The target is a DUF4826 domain-containing protein from Idiomarinaceae.

Target sequence: MSEKQIESSPEQAAWVREQFQKANGYLVEKGILTDQVLVKESRYLIPHISLWKFTERGTTEKVWAVCGVCPTDHVDAAVAGNARDALKHFCLRWQLRADTILNDPKSDETQQKFAQLLISHAEACYELVEQESFWQDK

Starting nanobody, numbered sequentially along the chain: QVQLQESGGGLVQAGGSLRLSCTTSGFTFSILHLSWFRQAPGEEREFVGRINRIIGLPRYADSVKGRFTISRDNAKNTFYLQMNSLKTEDTAVYYCAARLSRRSPLYWGQGTQVTVSS

Predicted complex (target, then binder):
Amino acid sequence: MSEKQIESSPEQAAWVREQFQKANGYLVEKGILTDQVLVKESRYLIPHISLWKFTERGTTEKVWAVCGVCPTDHVDAAVAGNARDALKHFCLRWQLRADTILNDPKSDETQQKFAQLLISHAEACYELVEQESFWQDK
Amino acid sequence: QVQLQESGGGLVQAGGSLRLSCTTSGFTFSILHLSWFRQAPGEEREFVGRINRIIGLPRYADSVKGRFTISRDNAKNTFYLQMNSLKTEDTAVYYCAARLSRRSPLYWGQGTQVTVSS
Repeated sequence: MSEKQIESSPEQAAWVREQFQKANGYLVEKGILTDQVLVKESRYLIPHISLWKFTERGTTEKVWAVCGVCPTDHVDAAVAGNARDALKHFCLRWQLRADTILNDPKSDETQQKFAQLLISHAEACYELVEQESFWQDK
Repeated sequence: QVQLQESGGGLVQAGGSLRLSCTTSGFTFSILHLSWFRQAPGEEREFVGRINRIIGLPRYADSVKGRFTISRDNAKNTFYLQMNSLKTEDTAVYYCAARLSRRSPLYWGQGTQVTVSS
């Protein structure tokens, strides 16, 4: 069974390996133990971001994780049927979280700066959602 | 307070190359797009290309694809326009610009003249 090939250069392979370790470590910190990576459903936009679909150990549940030049985040796989929709969901979630912070009269300058960072990353990463060539099947 | 400064313009022969630089200051790390525009005499300012500052994804006008390359050096607050295979129709004042979000206005530099002789 062939697995999704890491791109041809050693630098690209190292980047993908680093992103896997980052995503998996993040999930462990959230109390989610992964079993398998679903390679065919995962997507790597080298060197920008990566979207990982994992099975969870001990359950039938699956999770999406995103990492790279973006906040590391995760969501139940039920919310998105593919990597493109998962990234779209993360972008929306970051914008909604930012809106919550900005509308909170108790938020301080640090939280407001974090909200602006979320907006900036959501808008930037949405350009990857819109780039049709990244999501075309081979 | 917020400033963009172009440099690297000049006179170059057709078929030649030139590299423009734009240094930004007074911005926070919230810039979304760093863009190049150009304006020939008597014409409207036209989009040349942009780079998503955060992820590094470039986009170009059709008239310059394959000839022009945008890159950035976030550590130096500088981004570049590498212009190759220059044509006389590339003669224009070149402007850099920055946009903080999709809905914000552009902040403009002063412009630098590029003249391509035949």

All structures and binding effects described here are computed predictions, and none has been measured.

## Trial 1: S30D

The starting nanobody is the first template, the design against which a change is judged. S30D puts a carboxylate in CDR1, where the serine only grazes target S120.

The variant ranks about level with the template and is not kept. D30 brushes target S120 and H121, and binder I55 gains a contact with target V69. The aspartate seems tolerated without finding a firm partner.

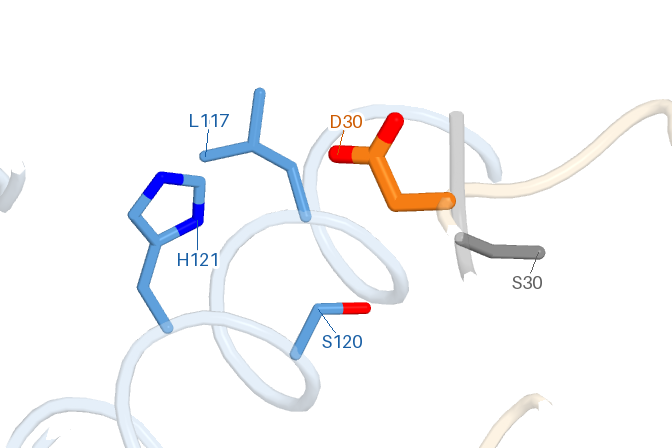
S30D near target L117, S120 and H121, with the old side chain in gray, the new one in orange and target residues in blue. Here and below, any dashes link polar atoms that lie close in one sampled model; only those that persist from model to model count as bonds in the text.

## Trial 2: I54A

I54A shortens a CDR2 side chain that rests against target S120 and A124.

This change is expected to reduce affinity, so I54 stays. No reliable pose emerges, but alanine probably cannot cover the helix surface as isoleucine does. Small target residues such as these leave room for a larger partner.

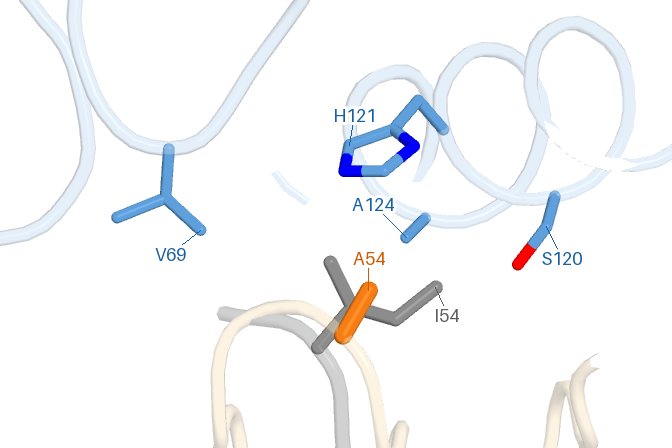
I54A beside target V69, S120, H121 and A124.

## Trial 3: I55Q

I55Q makes the next CDR2 residue polar. The isoleucine lies against target A124 and L128, while its backbone hydrogen-bonds to target H48.

The variant ranks far lower and is dropped. Its position on the target is uncertain. Glutamine could in principle keep the backbone bond, so the likelier problem is an amide pressed against nonpolar side chains that cannot satisfy it.

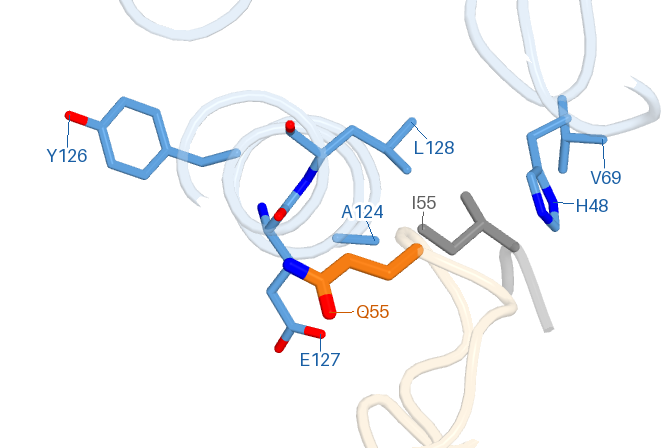
I55Q laid onto the template's pose, with target H48, V69, A124, Y126, E127 and L128.

## Trial 4: G56T

G56T adds a branched side chain in CDR2, at a glycine with no persistent target contact.

A large reduction in affinity is expected, and the template keeps G56. The variant has no dependable pose, and the contacts do not explain the result. The loop may need a backbone shape that favors glycine, or there may be no room for threonine.

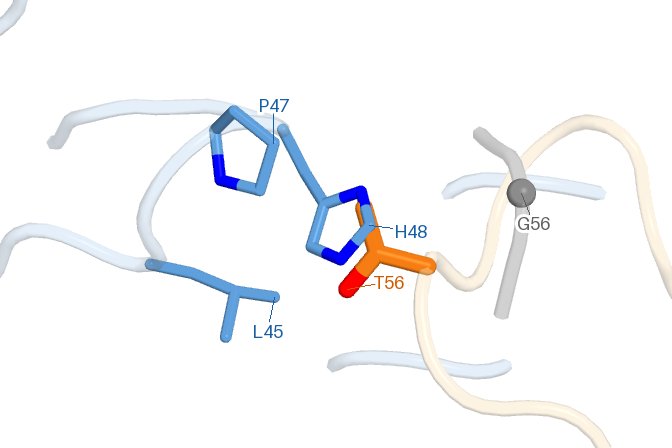
G56T superimposed on the template's pose, near target L45, P47 and H48.

## Trial 5: S30A, I55L and L100F

This trial changes all three CDRs, with S30A, I55L and L100F. In the template, S30 grazes target S120, I55 meets target A124 and L128 and bonds through its backbone to H48, and L100 has no lasting contact.

The combination ranks higher and becomes the template. A30 sits against target Q116 and makes a backbone hydrogen bond to S120. L55 keeps the isoleucine's contacts, and F100 lightly touches target Q116 and S120. Elsewhere, binder F27 now meets target K113, and binder L57 meets target L128. Broader packing along the helix may explain the gain, but no single change can take the credit.

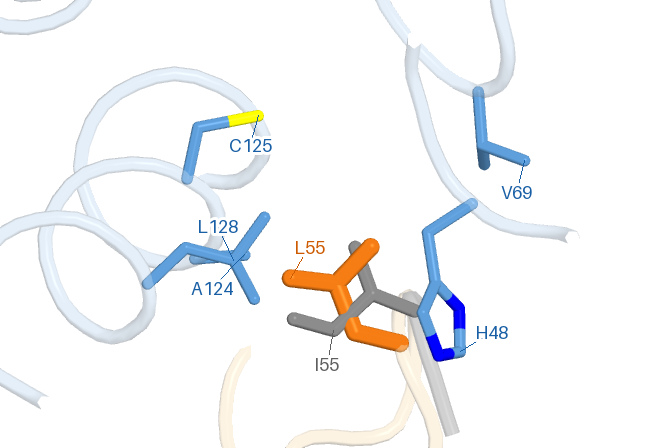
I55L among target H48, V69, A124, C125 and L128.

## Trial 6: F27R, L55R and R59L

F27R replaces a CDR1 ring lying against target K113 and Q116. In CDR2, L55R replaces the leucine that contacts target H48, A124 and L128, and R59L alters a residue with no steady partner on the target.

Together they rank far lower and are discarded. The variant cannot be placed with confidence. Burying a charge at position 55 is a plausible cause, in line with I55Q, and R27 might be repelled by target K113. Neither idea is tested alone, and R59L may also contribute.

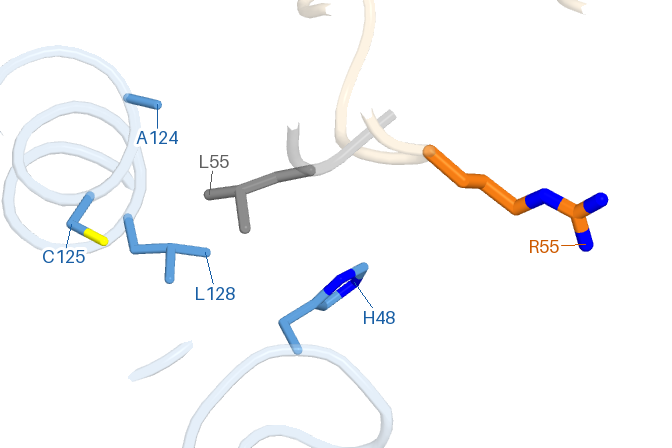
L55R laid onto the template's pose, with target H48, A124, C125 and L128.

## Trial 7: R102V

R102V removes a positive charge from CDR3. The arginine forms a salt bridge with target E130, leans on target E123 and hydrogen-bonds to it through the backbone.

The change is expected to reduce affinity, and the template stands. V102 keeps both interactions with E123 but loses the salt bridge. Binder F27 also loses contact with target K113, and binder L55 with target A124, so the cost may lie partly in looser packing elsewhere.

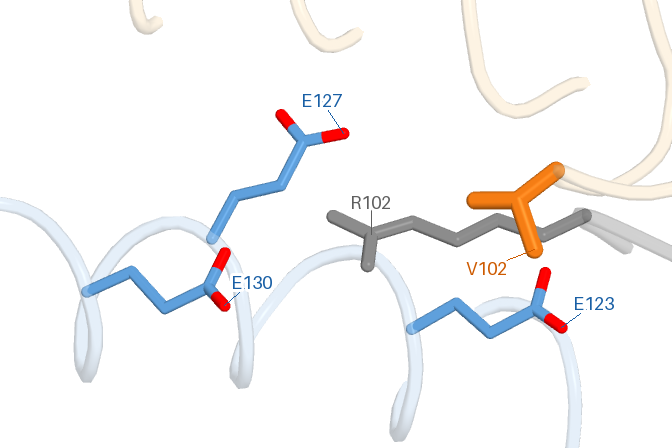
R102V with target E123, E127 and E130.

## Trial 8: F29D

F29D swaps an aromatic ring for a small acid in CDR1. The phenylalanine makes no consistent contact with the target.

This variant ranks higher and is the new template. D29 only skims target L117, S120 and H121, too lightly to explain the gain. Its charge may suit this end of the helix, which carries target K113, and removing an unused hydrophobic group may help the loop settle.

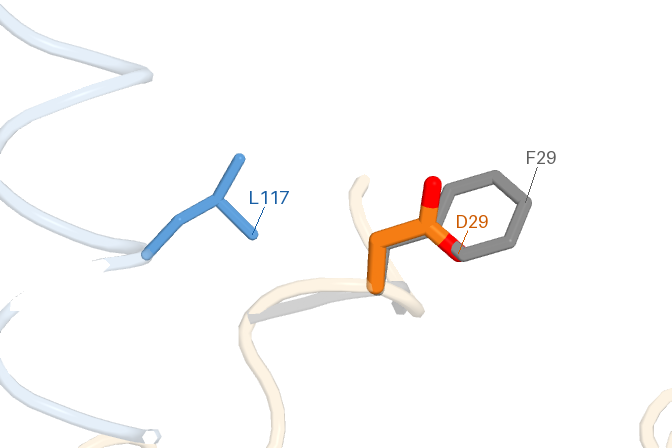
F29D near target L117.

## Trial 9: H33R

H33R changes a CDR1 histidine that both rests against target E127 and hydrogen-bonds to it.

The variant ranks far lower, so H33 remains. No trustworthy pose is found. Although arginine complements glutamate in charge, it is probably too long for a place where the compact histidine already reaches its partner.

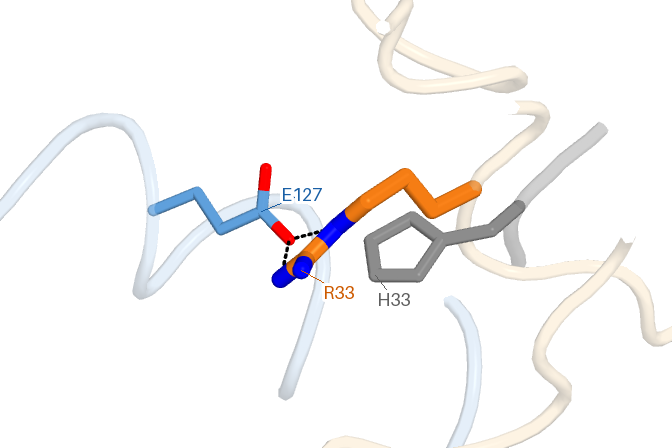
H33R beside target E127.

## Trial 10: N52E

N52E puts an acid in CDR2. The asparagine sits against target A124 and hydrogen-bonds to that residue's backbone and to target E127.

The change is expected to reduce affinity sharply and is not adopted. The new pose is unresolved, but chemistry suggests a reason: glutamate lacks the amide's hydrogen-bond donor, is longer, and brings a negative charge next to E127.

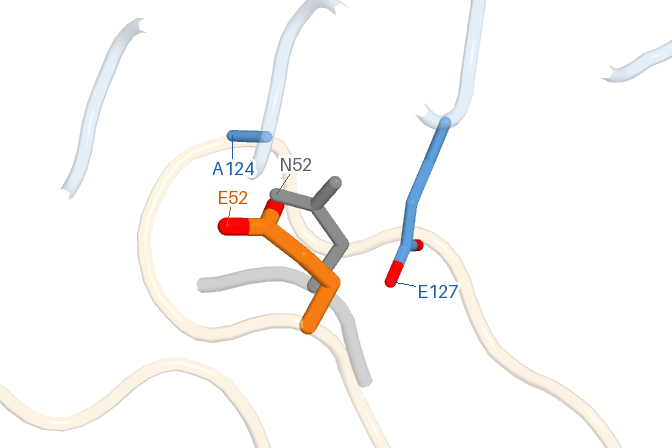
N52E with target A124 and E127.

## Trial 11: R50H

R50H shortens a CDR2 residue that makes only glancing contact with target E127.

The ranking is essentially unchanged, and the template keeps R50. H50 has no steady target contact. Binder F27 gains packing with target L117, and binder F100 with target Q116, along with a backbone bond to S120. Meanwhile binder H33 loses its packing against target E127, and binder N52 loses its hold on target A124. These shifts may roughly cancel.

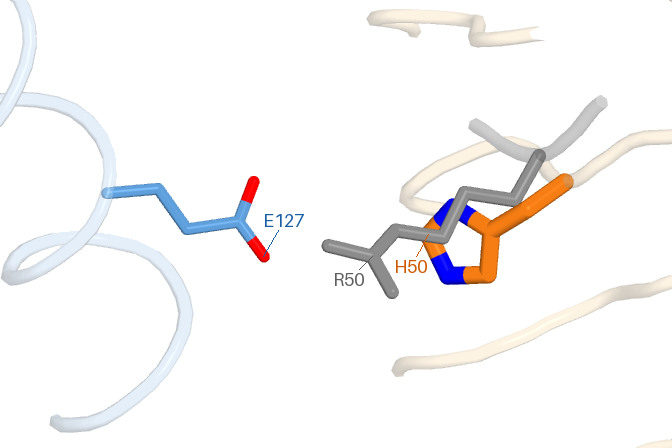
R50H near target E127.

## Trial 12: D29K

D29K reverses the charge of the CDR1 residue that skims target L117, S120 and H121.

The lysine variant ranks far lower, and D29 stays. K29 finds no stable partner, binder F27 comes away from target K113 and Q116, and binder A30 loses its bond to target S120. New contacts from binder L55 to target V69 and binder R102 to target Y126 apparently do not compensate. Repulsion from K113 may displace CDR1, which would fit aspartate ranking above both phenylalanine and lysine here.

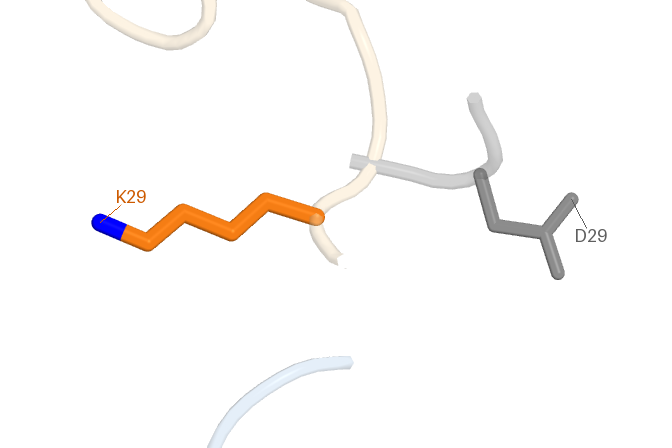
D29K with the old binder laid onto the new pose, and no target residue near enough to draw.

## Trial 13: A30H, R50N and R102Y

A30H enlarges the CDR1 alanine that meets target Q116 and bonds to S120. R50N replaces the CDR2 arginine grazing target E127. R102Y replaces the CDR3 arginine, which in this template holds target E123 and forms salt bridges with both E127 and E130.

The set is expected to reduce affinity and is left behind. H30 lies against target Q116 and L117 but lacks the S120 bond, and binder F27 loses Q116. N50 has no lasting contact. Y102 keeps the E123 interactions and trades the salt bridges for packing and a hydrogen bond with E127. Crowding in CDR1 is one possible cause, though the three effects cannot be separated.

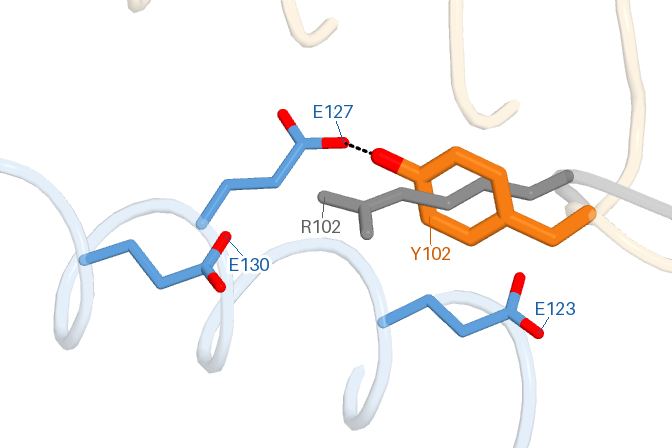
R102Y with target E123, E127 and E130.

## Trial 14: R102V

R102V is now made on the template carrying D29. Here the CDR3 arginine pairs with target E127 and E130, and engages target E123 through packing and a backbone hydrogen bond.

The change is expected to enhance affinity, and the variant becomes the template. V102 retains only the backbone bond to E123, while binder F100 settles against target Q116. The smaller residue may let CDR3 sit differently, although the contacts do not fully explain the reversal from trial 7. The two templates differ only by F29D, suggesting that the best residue at 102 depends on the rest of the binder.

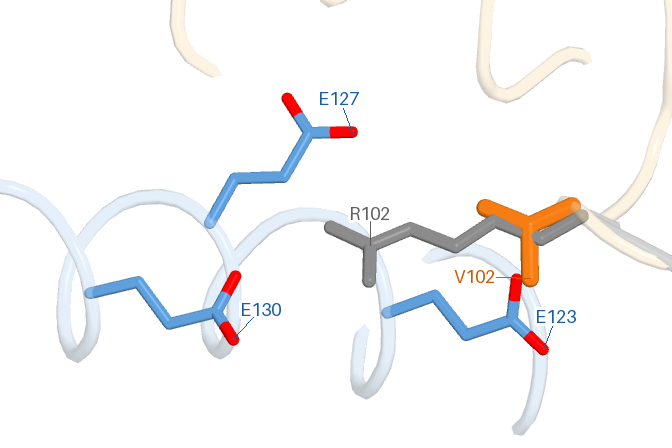
R102V beside target E123, E127 and E130.

## Trial 15: F27W

F27W enlarges the CDR1 ring that lies against target K113 and Q116.

Predicted affinity stays about the same, so F27 is retained. W27 touches the same residues, while binder A30 loses its bond to target S120 and binder F100 loses its packing with Q116. The larger ring seems to fit without adding anything overall.

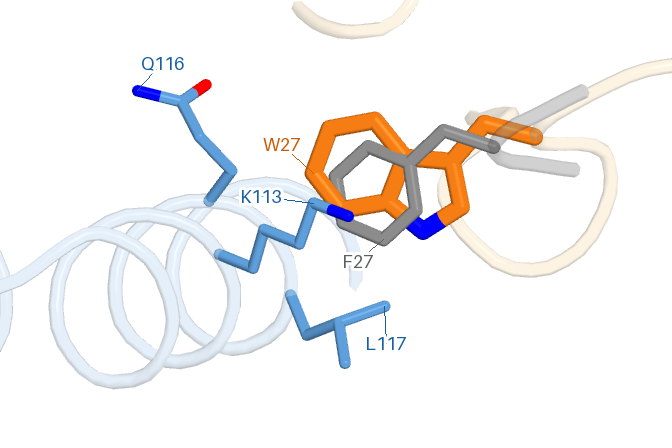
F27W with target K113, Q116 and L117.

## The resulting design and what the target favors

The best design comes from trial 14 and carries F29D, S30A, I55L, L100F and R102V. It ranks far higher than the starting nanobody, and its interface is predicted with confidence.

Final sequence: QVQLQESGGGLVQAGGSLRLSCTTSGFTDAILHLSWFRQAPGEEREFVGRINRILGLPRYADSVKGRFTISRDNAKNTFYLQMNSLKTEDTAVYYCAARFSVRSPLYWGQGTQVTVSS

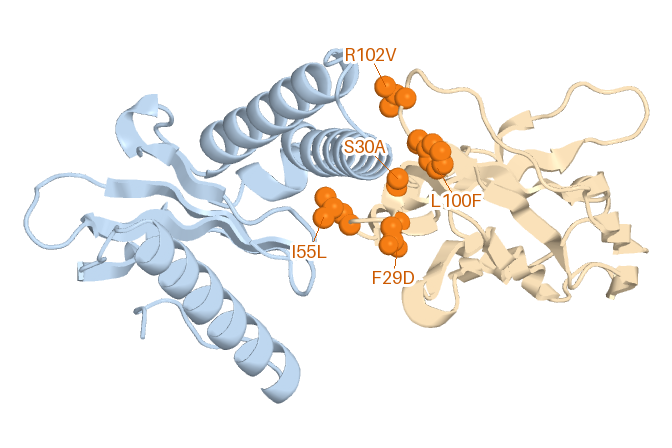
The final complex, with the target pale blue, the binder pale orange and side chains that differ from the start as orange spheres.

The predictions favor a binder that follows the target helix from K113 to L128, with aliphatic side chains in CDR2. Binder I54 covers target V69, S120, H121 and A124. Binder L55 meets target I49, C125 and L128 and bonds through its backbone to H48, while binder L57 adds contact with L128. Alanine at 54, glutamine at 55 and threonine in place of G56 are all disfavored.

Around target E127, the predictions favor the compact hydrogen-bonding residues H33 and N52, with binder L32 against target E123 and A124. Arginine at 33 and glutamate at 52 are best avoided. The nearby salt bridges from binder position 102 are dispensable once D29 is present, whereas its backbone bond to target E123 persists with every residue tried.

Toward target K113 and Q116, the favored binder has an aromatic ring at 27 and an acid at 29, where lysine is strongly disfavored. A small A30 and an aromatic F100 complete this patch, although their predicted benefit is seen only together with I55L.